An isoleucine in one strand of the target, a DUF1797 family protein from Planococcaceae, gathers three hydrophobic side chains of an 80-residue minibinder around it. Every structure and binding outcome here is computed, not measured.

Target sequence: MELNNIKELLMTISQYHTVNITQTFSKTGEDWIVVKCMPETRVLELTYIQTQTVEHHTSIDEAATIIARQIN

Starting binder: QSYIRKFGGVTIYYNEKEVILEKEDGEILYVDKLPGSGMAILYDKNKPEIIKKYKLKDGVLTLTFSDNSRMIIDLEKPKQ

Co-folded model of the target and the binder:
Amino acid sequence: MELNNIKELLMTISQYHTVNITQTFSKTGEDWIVVKCMPETRVLELTYIQTQTVEHHTSIDEAATIIARQIN
Amino acid sequence: QSYIRKFGGVTIYYNEKEVILEKEDGEILYVDKLPGSGMAILYDKNKPEIIKKYKLKDGVLTLTFSDNSRMIIDLEKPKQ
Repeated sequence: MELNNIKELLMTISQYHTVNITQTFSKTGEDWIVVKCMPETRVLELTYIQTQTVEHHTSIDEAATIIARQIN
Repeated sequence: QSYIRKFGGVTIYYNEKEVILEKEDGEILYVDKLPGSGMAILYDKNKPEIIKKYKLKDGVLTLTFSDNSRMIIDLEKPKQ
């Protein structure tokens, strides 16, 4: 998935932070990263499925860049 | 009545009878009528597909993108 598409998805998720939205991103057809937006803070929570590592980001551009690097 | 959501340049309208996906240019990518759980293939031969298929079951909408990434939306249980 291209970086601009990732940015658009994260912007949508952040805009609708009160809706329960879970976004998965796939690498080579396999689930790789799960993203949620925390409803009170609008912080993006990235979960790396392989390690169950969790990261938090407030910048859509930063998070989208990380996701694009991880899945491409 | 009808509900409206926007995802990746696509507007989603849904009610008890149908789900309609509309692109920003007004083109309808309509998916299916809601007699129960169903799946449809979205395509636009003039533009790359963003959404390959969708599934709506028990108030949970799953959009599958062309790379198999998914957006999972709980339409009946907002977080807050």

That isoleucine is target I21, and binder strand 8 pairs with the target backbone on either side of it. Residues below belong to the binder unless marked as the target's. Each variant is made from the reference, the best design so far, initially the starting binder.

Problem 1. In strand 1, R5 grazes target V19; in strand 8, S69 hydrogen-bonds to the backbone of target S26. How does R5A+S69T change binding?

Solution. It erodes predicted binding. A5 has no steady contact, and T69 rests against target M1 and F25 without the hydrogen bond. Threonine's extra methyl may misalign its hydroxyl, though losing the arginine could also matter.

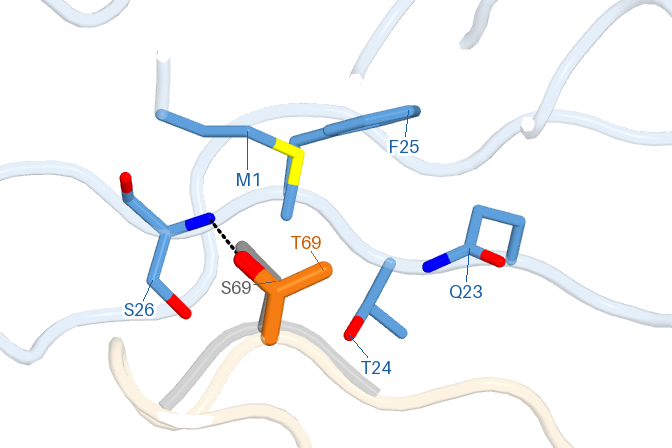
S69T is shown near target M1, F25 and S26, with the old side chain gray, the new one orange and target residues blue. Each close-up shows one of several predicted models, with close polar atoms joined by dashes; the discussion ignores those that don't recur across predictions.

Problem 2. In strand 8, I72 and D74 pair backbone to backbone with target T22 and N20 respectively, and D74 also packs against that asparagine. Which way does I72K+D74L shift affinity?

Solution. Sharply downward, by prediction, with no reliable pose. Side chains may therefore matter even where the hydrogen bonds belong to the backbone.

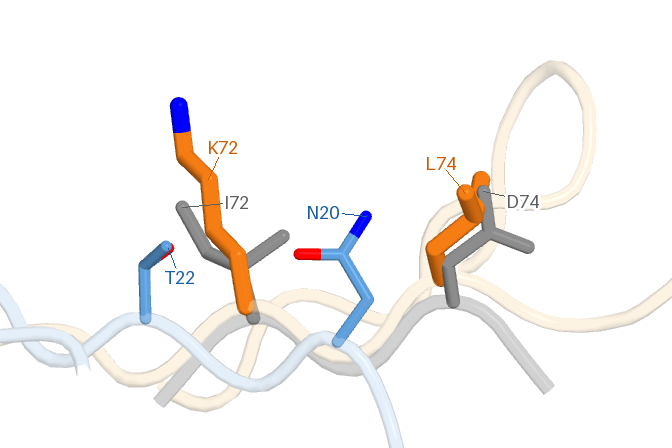
I72K+D74L is shown with target N20 and T22.

Problem 3. Loop residue D67 leans on target M1, and D74 pairs with target N20. What would you expect D67Q+D74I to do to binding?

Solution. It is expected to weaken it greatly, and the binder cannot be placed with confidence. The two aspartates may help shape the chain at either end of strand 8.

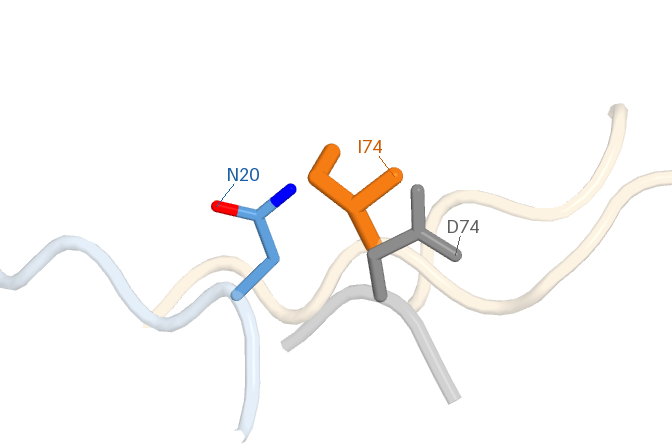
D74I is shown beside target N20.

Problem 4. F7 in strand 1 lies against target T12 and I21, and D67 against target M1. Would dropping F7L+D67L from the panel mean missing a better binder?

Solution. No, predicted binding declines steeply, leaving no trustworthy pose. Leucine may fill the ring's space poorly, or may suit the loop less well than aspartate.

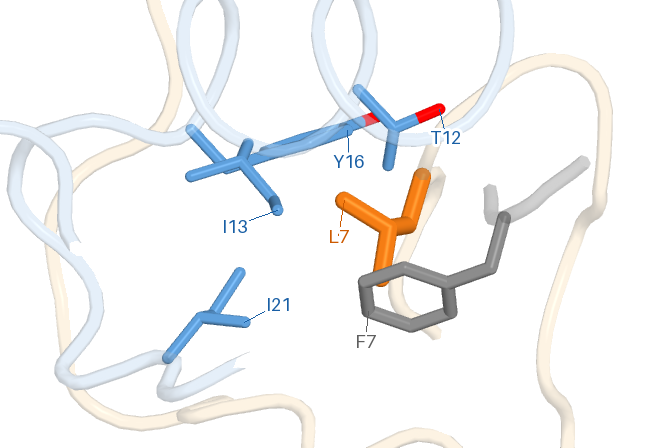
F7L is shown with target T12, I13, Y16 and I21, the variant laid onto the reference pose.

Problem 5. Loop residue G8 brushes E8, L9 and T12 of the target's helix, while D67 meets target M1. Categorise G8Y+D67E: affinity-enhancing, reducing or neutral?

Solution. Affinity-reducing, as modelled. Y8 packs against target N5 and L9, but E67 only skims target S26. F65 also loses target M1, and R70 loses a hydrogen bond to target T24. These losses plausibly outweigh the new aromatic contact.

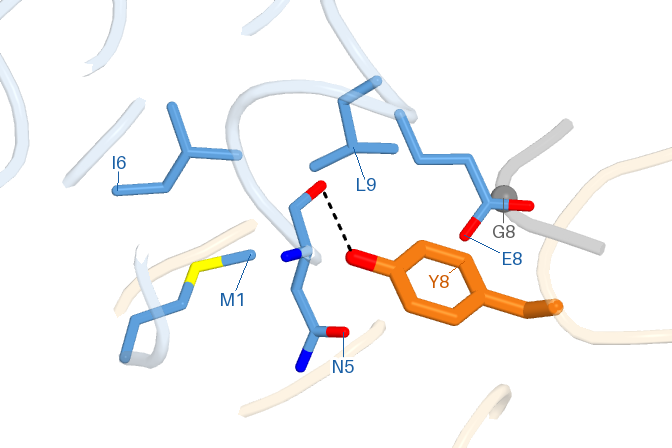
G8Y is shown near target N5, E8 and L9.

Problem 6. R70 in strand 8 hydrogen-bonds through its backbone to target Q23 and T24 and forms a salt bridge with target D31. D74 pairs with target N20. Does R70S+D74Q bind more tightly or more loosely than the reference?

Solution. Far more loosely, in the prediction, and without a dependable pose. Changing both ends of the paired stretch may unsettle it.

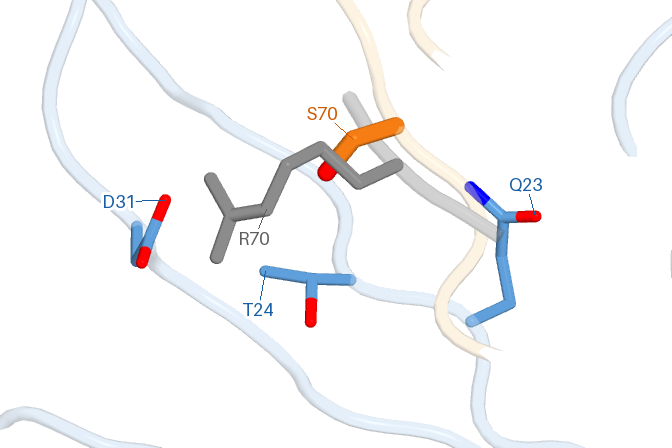
R70S is shown with target Q23, T24 and D31.

Problem 7. The backbone of N68, in strand 8, hydrogen-bonds to target S26, and D74 lies against target N20. Explain briefly how N68S+D74S changes binding.

Solution. It erodes computed binding. Both serines keep their predecessors' contacts, so the contacts do not explain the decline.

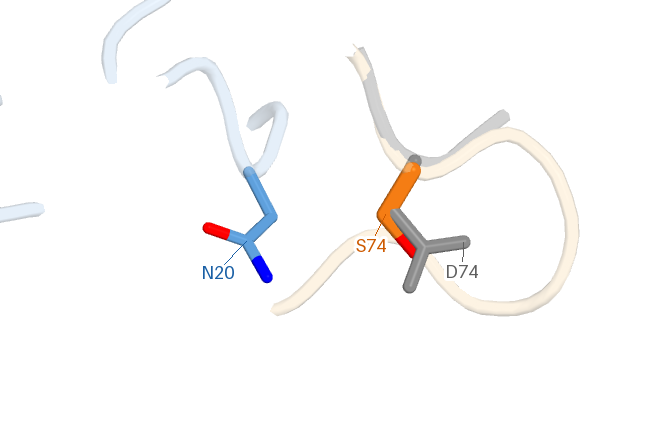
D74S is shown next to target N20.

Problem 8. R70 engages target Q23, T24 and D31, while P78 in the terminal loop grazes target T18. Predict the direction in which R70H+P78S shifts affinity.

Solution. Downward; predicted affinity drops and the pose becomes uncertain. Histidine is shorter than arginine and mostly uncharged, and removing proline may loosen the tail. Either could contribute.

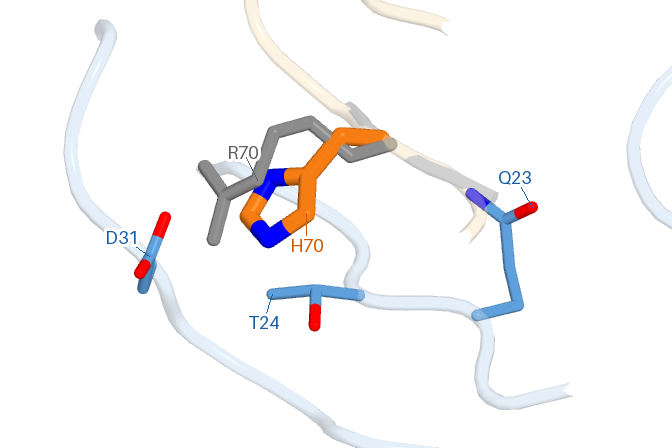
R70H is shown with target Q23, T24 and D31.

Problem 9. K23 in strand 3 has no steady contact. Loop residue K79 rests on target N20 and P39 and hydrogen-bonds to the backbone of target C37. What, if anything, should K23R+K79N do to binding?

Solution. It is predicted to strengthen it, and this variant becomes the reference. N79 keeps those contacts, adds a hydrogen bond to the backbone of target H17, pairs with target T18, and packs against target T18 and V19. Its short amide seems to fit this target loop well. R23 has no steady contact, though its contribution cannot be separated.

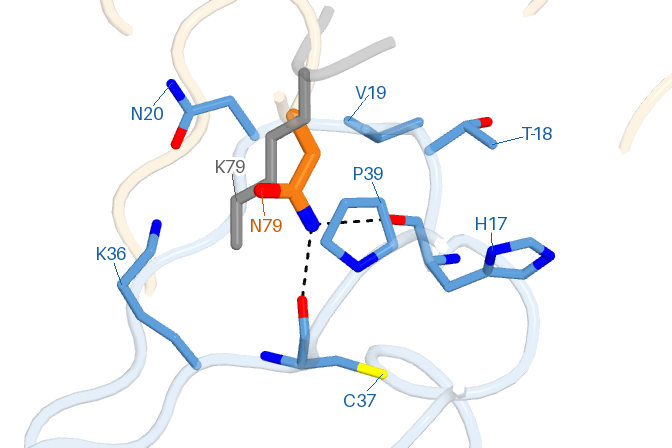
K79N is shown among target H17, T18, V19, N20, C37 and P39.

Problem 10. Y3 in strand 1 makes no lasting contact, while N79 hydrogen-bonds to target H17, T18 and C37. Would skipping Y3V+N79V mean missing a better binder?

Solution. No, modelled binding declines. V3 gains no contact. V79 keeps the backbone pairing with target T18 and most of the packing, but loses the other two hydrogen bonds. Its lack of a polar group is the likely cost, even though F7 regains its original packing on target T12 and I21.

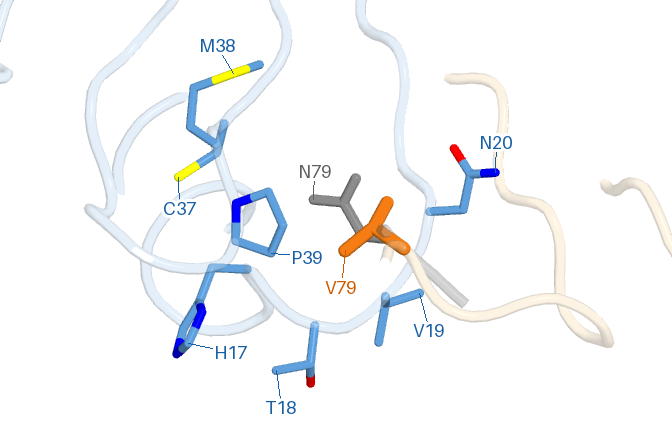
N79V is shown among target H17, T18, N20, C37 and P39.

Problem 11. R70 still meets target Q23, T24 and D31, and D74 meets target N20. Is R70N+D74Q affinity-enhancing, reducing or neutral?

Solution. Strongly affinity-reducing, by computation, with no convincing pose. This echoes R70S+D74Q, but both variants remove the arginine and introduce Q74, so neither isolates the cause.

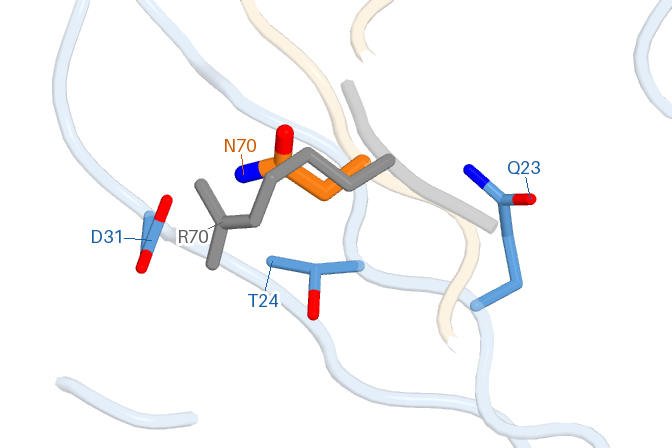
R70N is shown with target Q23, T24 and D31.

Problem 12. Neither K6 in strand 1 nor Y14 in strand 2 touches the target consistently. Does K6A+Y14N bind more tightly or more loosely than the reference?

Solution. Neither; it is predicted to bind about as well, and the reference stays. A6 just reaches target T12, and N14 makes no steady contact. Both positions appear peripheral to binding.

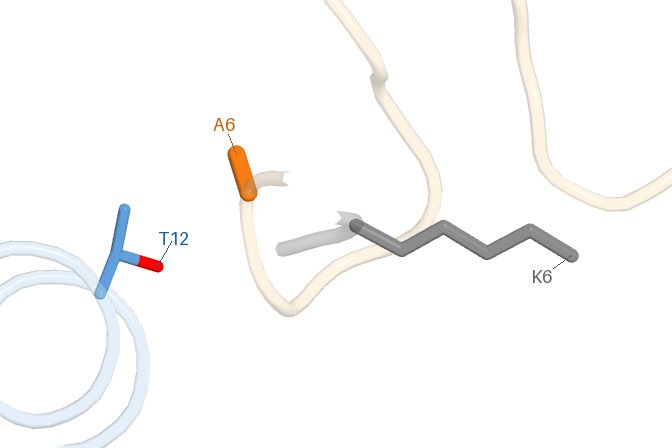
K6A is shown near target T12, with the old binder laid onto the new pose.

Problem 13. R5 now brushes target Y16, and R70 joins target Q23, T24 and D31. How does R5K+R70K change binding?

Solution. It leaves predicted binding about as is and is not carried forward. K5 packs against target T12. K70 keeps the backbone hydrogen bonds but loses the salt bridge. A long, positive side chain may suffice here, or the new K5 contact may compensate.

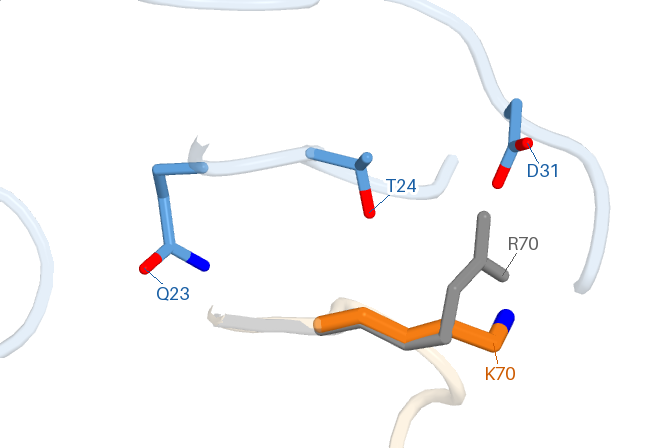
R70K is shown with target Q23, T24 and D31.

Problem 14. R70 bonds to target Q23, T24 and D31, and I72 pairs with target T22. Which way does R70L+I72N move affinity?

Solution. Downward, in the model, and the pose shifts. Both positions keep their backbone pairing, but L70 loses the salt bridge and one hydrogen bond to target T24. The missing charge may matter, as may asparagine's weaker preference for strands.

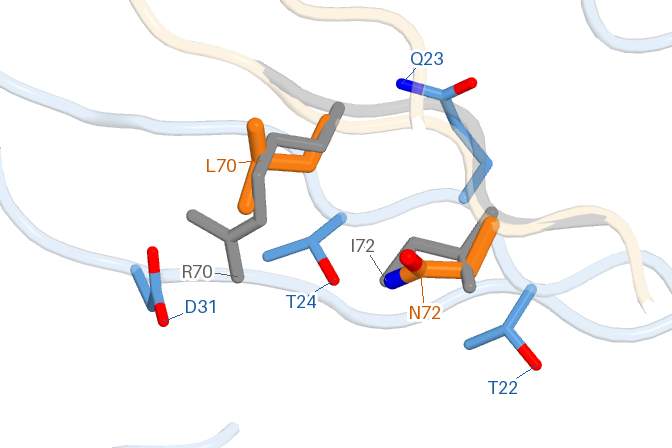
R70L+I72N is shown along target T22, Q23, T24 and D31.

Problem 15. I72 pairs with target T22, and its strand neighbour I73 presses against target I21. What would you expect I72V+I73H to do to binding strength?

Solution. It is expected to weaken it greatly. V72 keeps the pairing and H73 touches target V19 and I21, while R70 loses a hydrogen bond to target T24. Valine is a conservative replacement, so the likelier cause is a polar ring set against hydrophobic side chains.

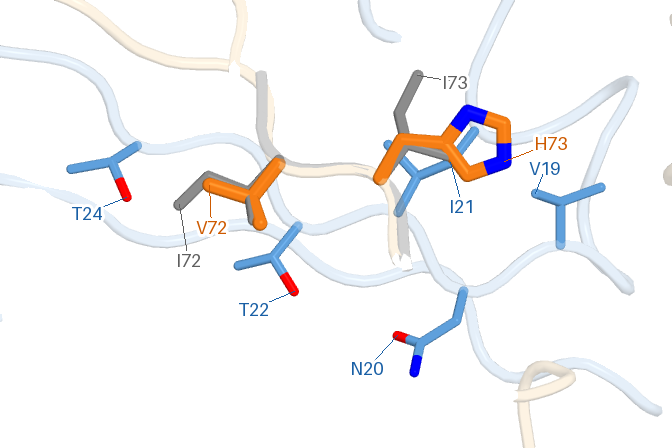
I72V+I73H is shown with target V19, N20, I21, T22 and T24.

Problem 16. I28 in strand 4 and D44 in a loop have no consistent target contact. Would leaving out I28T+D44T mean missing a better binder?

Solution. Yes, it is predicted to bind far better and becomes the reference. T28 only grazes target Y16, and T44 target T12. F7, however, gains packing against target T18 and V19 and a backbone hydrogen bond to the former. The threonines' own contacts hardly explain the gain; together they may let the binder's sheet settle differently on the target.

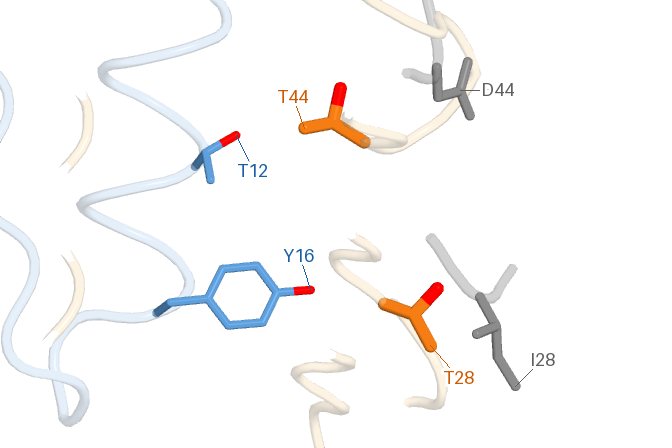
I28T+D44T is shown near target T12 and Y16, with the old binder laid onto the new pose.

Problem 17. F7 now sits on target T18 and V19, and L21 in strand 3 on target Y16 and V19. Categorise F7Y+L21I: affinity-enhancing, reducing or neutral?

Solution. Roughly neutral, as predicted, so the reference stays. Binder I21 keeps the leucine's contacts, while Y7 only skims its partners. G8, L29 and T44 gain contacts with target T18, T12 and E8 respectively, as V10, I12 and R23 lose packing on target Y16, V19 and Q15. The changes seem to cancel.

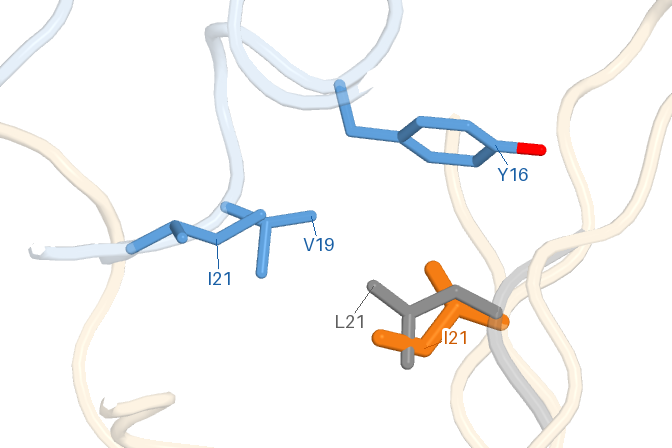
L21I is shown with target Y16, V19 and I21.

The best design overall carries K23R+I28T+D44T+K79N. It is predicted to bind far better than the start, with a confidently modelled interface.

Final binder: QSYIRKFGGVTIYYNEKEVILEREDGETLYVDKLPGSGMAILYTKNKPEIIKKYKLKDGVLTLTFSDNSRMIIDLEKPNQ

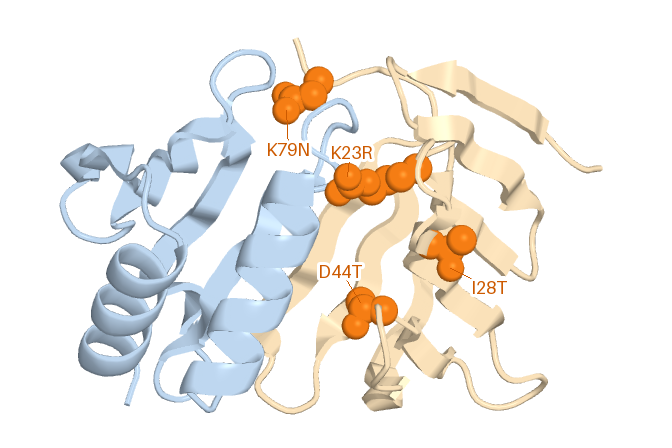
The final complex is shown with the target pale blue, the binder pale orange and side chains that differ from the start as orange spheres.

For this target, the predictions favor a binder strand that pairs through positions 70, 72 and 74 with target T24, T22 and N20. They prefer a long, positive side chain at 70, isoleucine at 72, aspartate at 67 and 74, and serine at 69 to bond with target S26. Hydrophobic M71 and I73 cover target I21, and F65 covers target M1 and L9.

They also favor enclosing the target loop around Y16 and V19, with hydrophobic side chains at binder positions 7, 10, 12, 21 and 29, R23 reaching target Q15, and an asparagine at 79 bonding to the target backbone. Threonines at 28 and 44 are favored as a pair, perhaps indirectly.

The changes to avoid appear to be a polar ring at 73, a nonpolar residue at 79, an uncharged one at 70, and replacement of either aspartate. Because every variant changes two positions, each single-position preference remains an inference.